The target is a DUF4325 domain-containing protein from a Chloroflexota bacterium, and the sequence here may be just one domain of it. The site combines helical surfaces with a short strand and the loop that follows it. The binder is a 115-residue nanobody, with residues numbered sequentially along each chain rather than by an antibody scheme.

Target sequence: MDIALQAEPLYKDGSRSAGAQFAARLMAYLSESPDNRVVIDFSGVRTLGTGFADEAFGRLFLRLGAATFLSQLTFSNATRTVAASIDRAITMRVDSGASPEQFNNKVDS

Starting nanobody: QVQLVESGGALVQPGGSLRLSCAASGFTDYIAIMRWYRQAPGKEREWVAGMISLSSVTSYEDSVKGRFTISRDDARNTVYLQMNSLKPEDTAVYYCNVFSSRNYWGQGTQVTVSS

Backbone model:
């Protein structure tokens, strides 16, 4: 399945709830079979709204699990800013369980 | 010119170890996701391991979990796959894939596990 994100109504909406709806569609398809693949084309996409990126990719990563996300979902034609937004959205969700001690234990820093 | 070059593939006996390298050159774009795939003769290419750049979260296909480790060296712009306890079933061409402005693929490196 190839998705041109710039043309997607949910991307054009750009809200957090639109990101959640986009993620739900991807999850339904990707969870149906390990042979299902999605390529998201970011041509013409300059930025991702923080809430949209969090729901569309960050929460999706948690719900699919890393193996399904990394094996079945690919991205193309992303600017540096968009690629960083996806990475950050995933990282923030993964790090949401990190204890404050991890940041306070940088004695060697 | 953006390039990914894999190296380190070899013929090795069962139980042996190899480290594959994927040297990325010419990249000016942010690298967000790094992956290894493999393709055995007569089979489709399958995902093996992946890593999210910022979080360093890693994940592995079930058959290699506990034996393979994906890692990176930011200073050398290189992705590694450490393969331990190799089995004949691991025989394949191994490919590096990174996501930045697009998905880039290396040419592949042959790993053969045979007694």
């Amino acid at each position: 399945m190839d998705i041109a994100l710039q043309a997607e109504p949910l991307y054009k909406d750009g809200s957090r709830s639109a990101g959640a709806q986009f993620a739900a569609r991807l999850m339904a398809y990707l969870s149906e079979s390990p042979d299902n693949r999605v390529v998201i084309d970011f041509s013409g996409v300059r930025t991702l709204g923080t809430g949209f990126a969090d729901e569309a990719f960050g929460r999706l990563f948690l719900r699919l699990g890393a193996a399904t996300f990394l094996s079945q979902l690919t991205f193309s034609n992303a600017t540096r800013t968009v690629a960083a937004s996806i990475d950050r959205a995933i990282t923030m969700r993964v790090d949401s369980g990190a204890s404050p001690e991890q940041f306070n234990n940088k004695v060697d820093s | 010119q953006v390039q990914l070059v894999e190296s380190g593939g070899a013929l090795v006996q069962p139980g042996g170890s190899l480290r594959l390298s994927c040297a990325a050159s010419g990249f000016t774009d942010y690298i967000a996701i790094m992956r290894w795939y493999r393709q055995a003769p007569g089979k489709e290419r399958e995902w093996v391991a992946g890593m999210i750049s910022l979080s360093s979260v890693t994940s592995y296909e079930d058959s290699v979990k506990g034996r393979f480790t994906i890692s990176r060296d930011d200073a050398r712009n290189t992705v590694y796959l450490q393969m331990n306890s190799l089995k004949p079933e691991d025989t394949a061409v191994y490919y590096c894939n990174v996501f930045s402005s697009r998905n880039y693929w290396g040419q592949g490196t042959q790993v053969t596990v045979s007694s």

On the target, the strand spans L73 to S76 and the loop N77 to T79. Helices supply F61, A66, A67, L70 and S71 before them, and R80, A83, D87, I90, T91 and V94 after them. All structures and outcomes here are computed from models of the complex, with nothing measured. Each variant is built on the current lead and compared with it, beginning with the starting nanobody.

## I52L and S101I

Combining I52L in CDR2 with S101I in CDR3 reduces predicted binding. Position 52 stays against the target's F61 but exchanges I90 for L70. Residue 101 keeps its backbone hydrogen bond to the target's N77 and loses the one to A78, while the binder's A32 leaves A83. Poorer pairing with the target loop could contribute, but the mutations' effects cannot be separated.

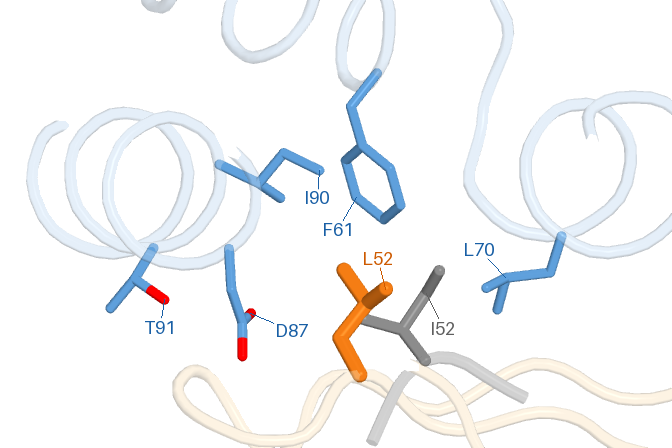
I52L, with the old side chain in gray, the new one in orange and target residues F61, L70, D87, I90 and T91 in blue. These views use one predicted model apiece and draw its polar contacts as dashes; the discussion ignores those that don't recur across predictions.

## S55T

With S55T in CDR2, the modelled interaction gets much weaker. The serine rests against the target's T91 and hydrogen-bonds to it through the backbone. Threonine adds only a methyl group, yet the model finds no reliable binding arrangement. The branch may be awkward in this version of the loop, though the contacts give no clear explanation.

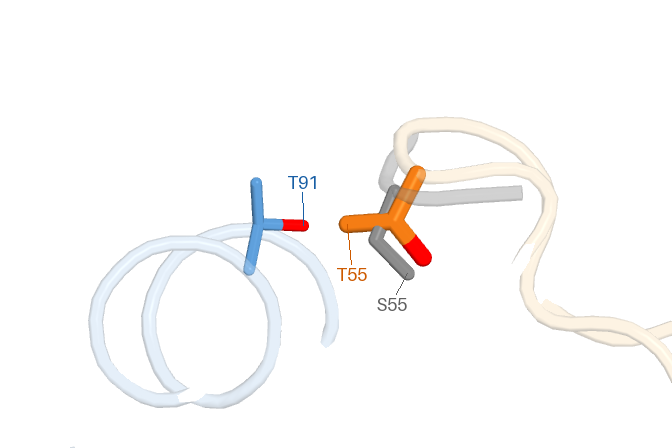
S55T beside the target's T91.

## S59F

S59F in CDR2 makes the nanobody less likely to bind, by the model. Serine touches the target's A66 and hydrogen-bonds to the backbone of A67. Phenylalanine gives up that bond for nonpolar contact with F61, A66 and L70. The binder's Y37 gains a hydrogen bond to the L70 backbone, but its V57 loses F61. The added contacts apparently fail to replace what the small polar residue provides.

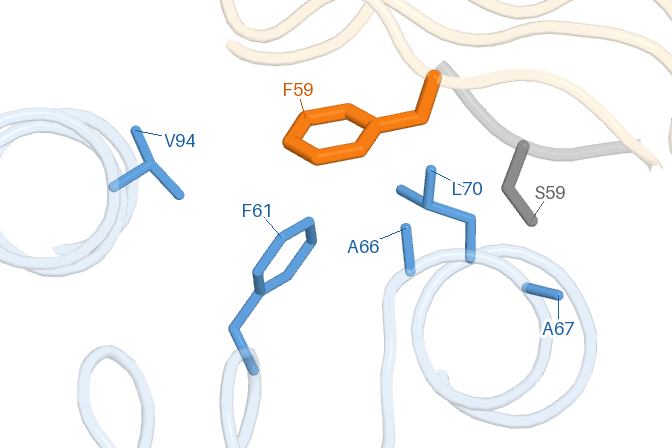
S59F with target residues F61, A66, A67, L70 and V94.

## S59N and F99V

When S59N is paired with F99V in CDR3, predicted binding drops sharply, and no dependable complex emerges. In the lead, the binder's F99 lies against the target's F75, A78 and A83. Valine may leave that nonpolar patch underfilled, and asparagine may not reproduce serine's bond to A67. Either or both could be responsible.

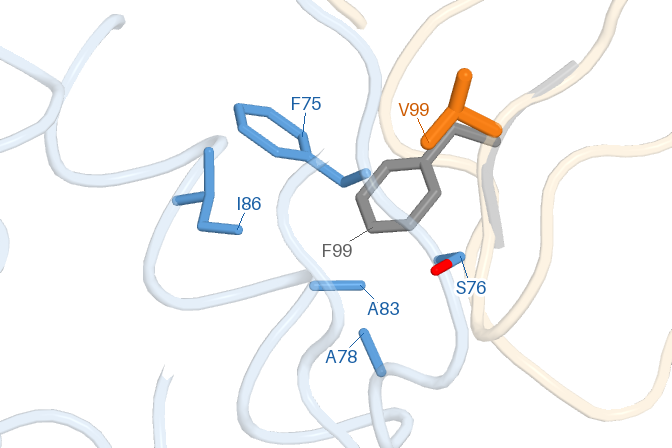
F99V, with the variant laid onto the earlier design's pose, near target residues F75, S76, A78, A83 and I86.

## D29V

D29V in CDR1 weakens the modelled interaction. Aspartate only grazes the target's R80, and valine has no consistent partner at all. Charges attract even without close contact, so a greasy residue is plausibly a poorer neighbour for this arginine.

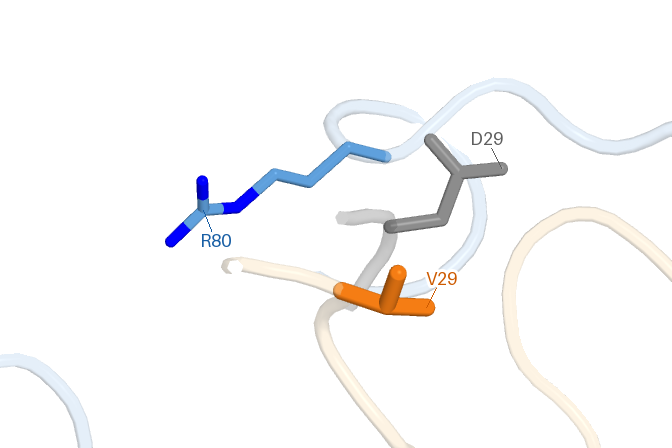
D29V near the target's R80.

## F99W

Predicted binding is essentially unchanged by F99W. Tryptophan preserves the contacts with the target's F75, A78 and A83, reaches I86, and adds a hydrogen bond to the F75 backbone. The patch seems to accept either aromatic ring, but the extra contacts bring no clear benefit, so the lead keeps phenylalanine.

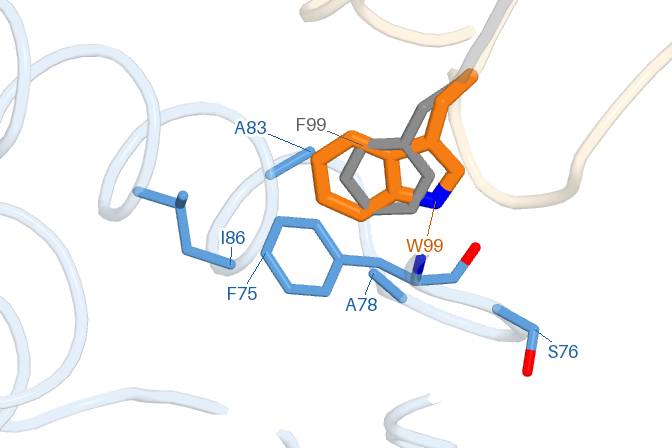
F99W among target residues F75, S76, A78, A83 and I86.

## G50I and S59M

With G50I and S59M, both in CDR2, the nanobody is far less likely to bind, by the model, which cannot place it with confidence. Glycine sits at the edge of contact with the target's L70, where isoleucine may not fit. Methionine also lacks the hydroxyl that suits serine to the A67 backbone. Crowding and a lost hydrogen bond are both plausible causes.

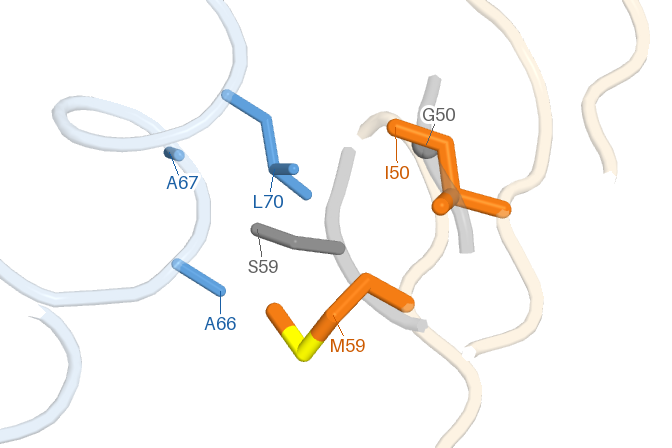
S59M and G50I beside target residues A66, A67 and L70.

## S101T

S101T improves predicted binding and becomes the current lead. Threonine retains the backbone-to-backbone hydrogen bonds with the target's N77 and A78, and also nestles against A78. Its extra methyl probably fills a small space without disturbing the pairing. Isoleucine is branched too, but is larger and lacks the hydroxyl, and the variant containing it loses the A78 bond.

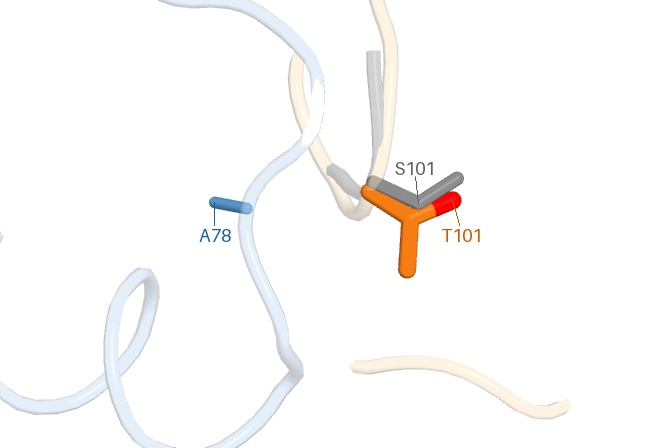
S101T next to the target's A78.

## V57L and N103Q

Together, V57L in CDR2 and N103Q in CDR3 greatly reduce predicted binding, leaving no trustworthy pose. In the lead, V57 touches the target's F61 and V94, while N103 hydrogen-bonds to the F75 backbone. Each mutation keeps the chemistry but lengthens the side chain, suggesting that reach matters at one or both positions.

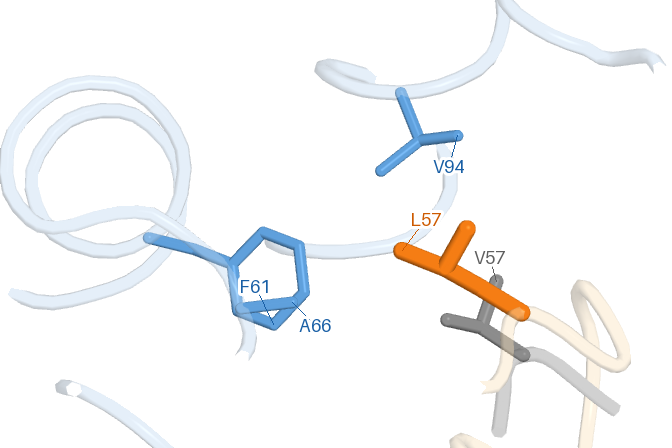
V57L with target residues F61, A66 and V94.

## L54F and T101S

The modelled interaction is much weaker with L54F in CDR2 and T101S, and the complex has no well-defined arrangement. Leucine contacts the target's T91 and forms a backbone hydrogen bond to D87, a polar setting that may not suit a bulky ring. T101S undoes the earlier gain, but the starting design binds in the model with serine there, so phenylalanine is the likelier cause of the lost pose.

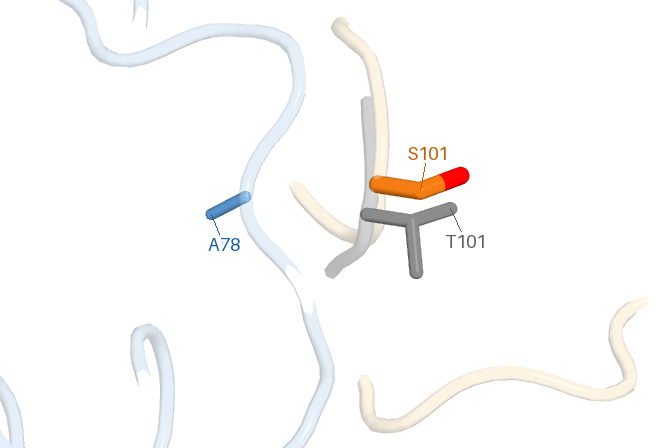
T101S beside the target's A78.

## L54S

L54S strengthens the modelled interaction and joins S101T in the current lead. Serine still touches the target's T91, and its side chain now hydrogen-bonds to D87, where leucine uses only its backbone. A small hydroxyl seems a better match for that carboxylate. The gain comes even though the binder's A32 leaves A83, R35 loses its packing against L70, and S55 loses its backbone bond to T91.

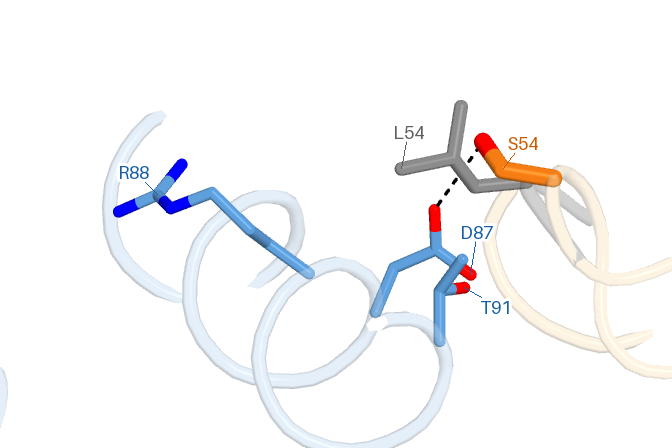
L54S with target residues D87, R88 and T91.

## R102T

R102T in CDR3 leaves predicted binding about where it is and is not carried forward. Arginine just brushes the target's N77, and threonine makes similarly faint contact with S76 and N77. Neither engages the target firmly, and the positive charge appears dispensable.

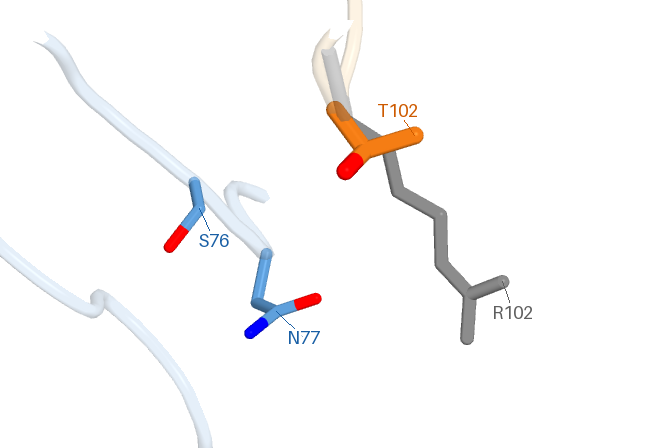
R102T near target residues S76 and N77.

## S55T and R102N

With S55T and R102N, the nanobody is more likely to bind, by the model, and both enter the current lead. T55 extends from the target's T91 to V94. N102 settles against S76 and hydrogen-bonds to both the backbone and side chain of N77, a natural role for a short amide. The binder's S54 gains a bond to T91, while Y30 leaves A84 and D87, and I52 leaves I90.

Neither mutation can take sole credit. Since S55T alone sharply reduces predicted binding in the starting design, its effect evidently depends on context, perhaps on having serine instead of leucine next door at 54.

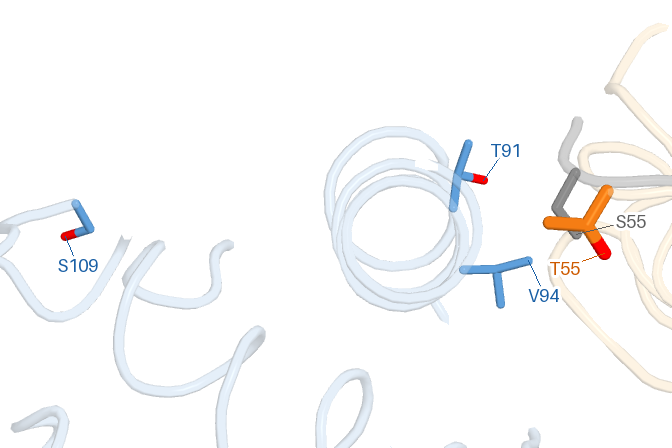
S55T with target residues T91, V94 and S109.

## T55M

Predicted binding falls steeply with T55M. Threonine fits against the target's T91 and V94, whereas methionine holds no stable contact. Across the interface, the binder's T101 picks up R80, but N102 slips off S76. A long, flexible side chain seems unable to do the compact residue's job.

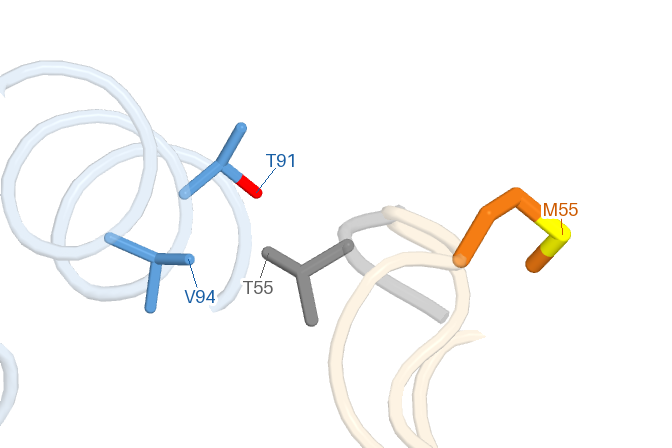
T55M near target residues T91 and V94.

## S54L and T101S

Restoring two starting residues with S54L and T101S makes the modelled interaction far weaker. Leucine touches the target's D87 and bonds to it through the backbone, but the side-chain hydrogen bonds to D87 and T91 disappear. S101 pairs with both N77 and A78, where the lead's T101 now pairs only with A78.

The binder's Y30 regains A84 and D87, I52 moves from L70 back to I90, and N102 loses S76. Recovering those older contacts evidently does not compensate for the two reversions.

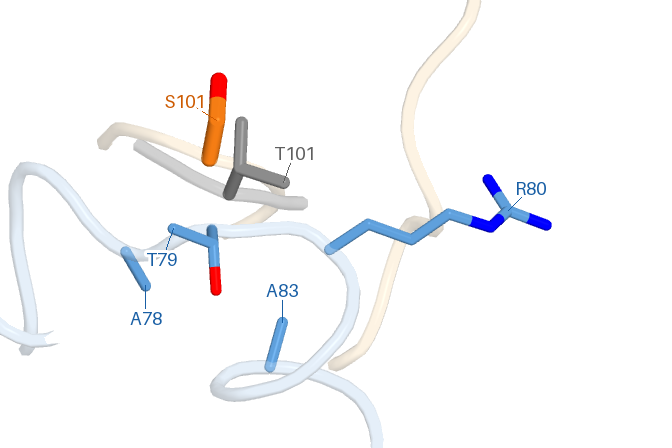
T101S with target residues A78, T79, R80 and A83.

## D29S

D29S makes no appreciable difference to predicted binding, and the lead keeps aspartate. In this lead, D29 forms a salt bridge with the target's R80, which serine replaces with a hydrogen bond. Taken with the earlier valine result, this suggests that polarity matters more here than a full negative charge.

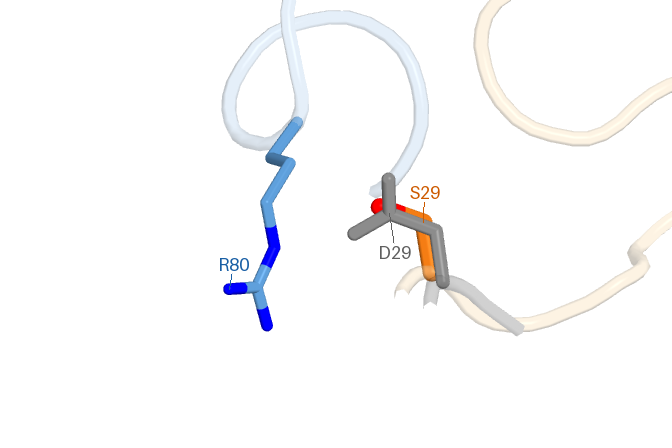
D29S beside the target's R80.

## S54L

S54L alone leaves the nanobody much less likely to bind, by the model. Leucine touches the target's D87 and T91 but loses serine's hydrogen bonds to both, and a new contact between the binder's F99 and A78 does not make up for it. This reversion is therefore sufficient for a large predicted loss without T101S, supporting the value of a hydroxyl here.

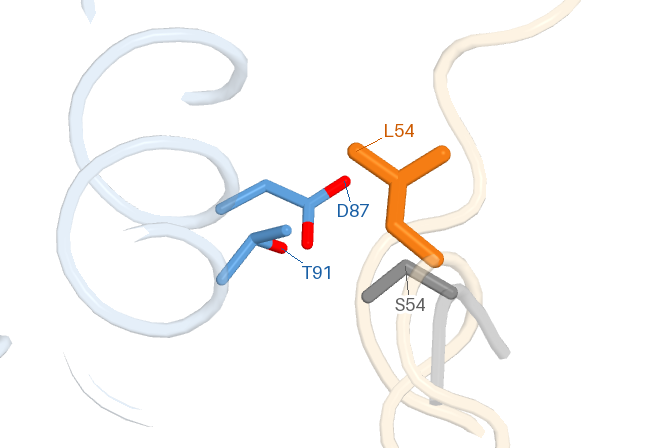
S54L with target residues D87 and T91.

## The resulting design

The best design overall carries L54S, S55T, S101T and R102N. Its predicted binding is greatly improved over the start, and the model is confident in its interface.

Final nanobody: QVQLVESGGALVQPGGSLRLSCAASGFTDYIAIMRWYRQAPGKEREWVAGMISSTSVTSYEDSVKGRFTISRDDARNTVYLQMNSLKPEDTAVYYCNVFSTNNYWGQGTQVTVSS

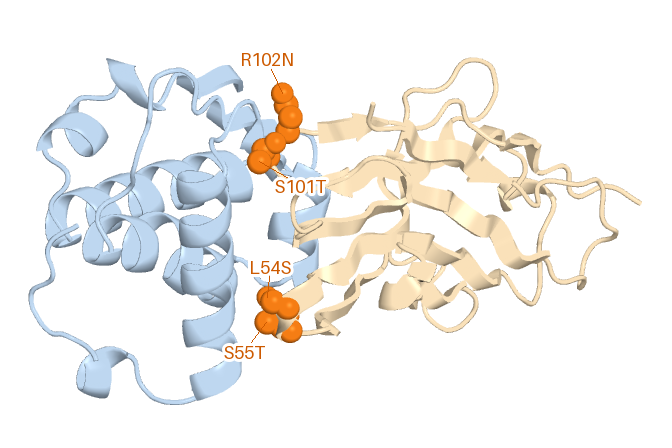
The whole final complex, with the target in pale blue, the binder in pale orange and side chains that differ from the start as orange spheres.

## What this target wants

The predictions favor a nonpolar centre supported by short, well-placed polar residues. The binder's W47 and I52 cover the target's helical surface around F61, A67, L70 and S71, while I33 and F99 meet F75. R35 hydrogen-bonds to the L70 and L73 backbones. Of these binder positions, only 99 is tested alone, and phenylalanine and tryptophan serve about equally.

In CDR2, the model prefers serine at 54 for the target's D87 and T91, and serine at 59 for the A67 backbone. Compact threonine at 55 reaches T91 and V94, though it is favored only in the company of the other retained mutations. In CDR3, T101, N102 and N103 follow the target's strand and loop from F75 to A78, hydrogen-bonding mainly to its backbone. CDR1 position 29 suits a polar partner for R80, either aspartate or serine.

The predictions argue against replacing these polar residues with larger greasy ones, especially leucine at 54, methionine at 55, phenylalanine at 59 and valine at 29. The paired results also suggest caution about enlarging 50, 57 or 103, or shrinking 99. Extra contacts alone do not reliably improve predicted binding, and a mutation that is disfavored in one background can be worth revisiting once its neighbours change.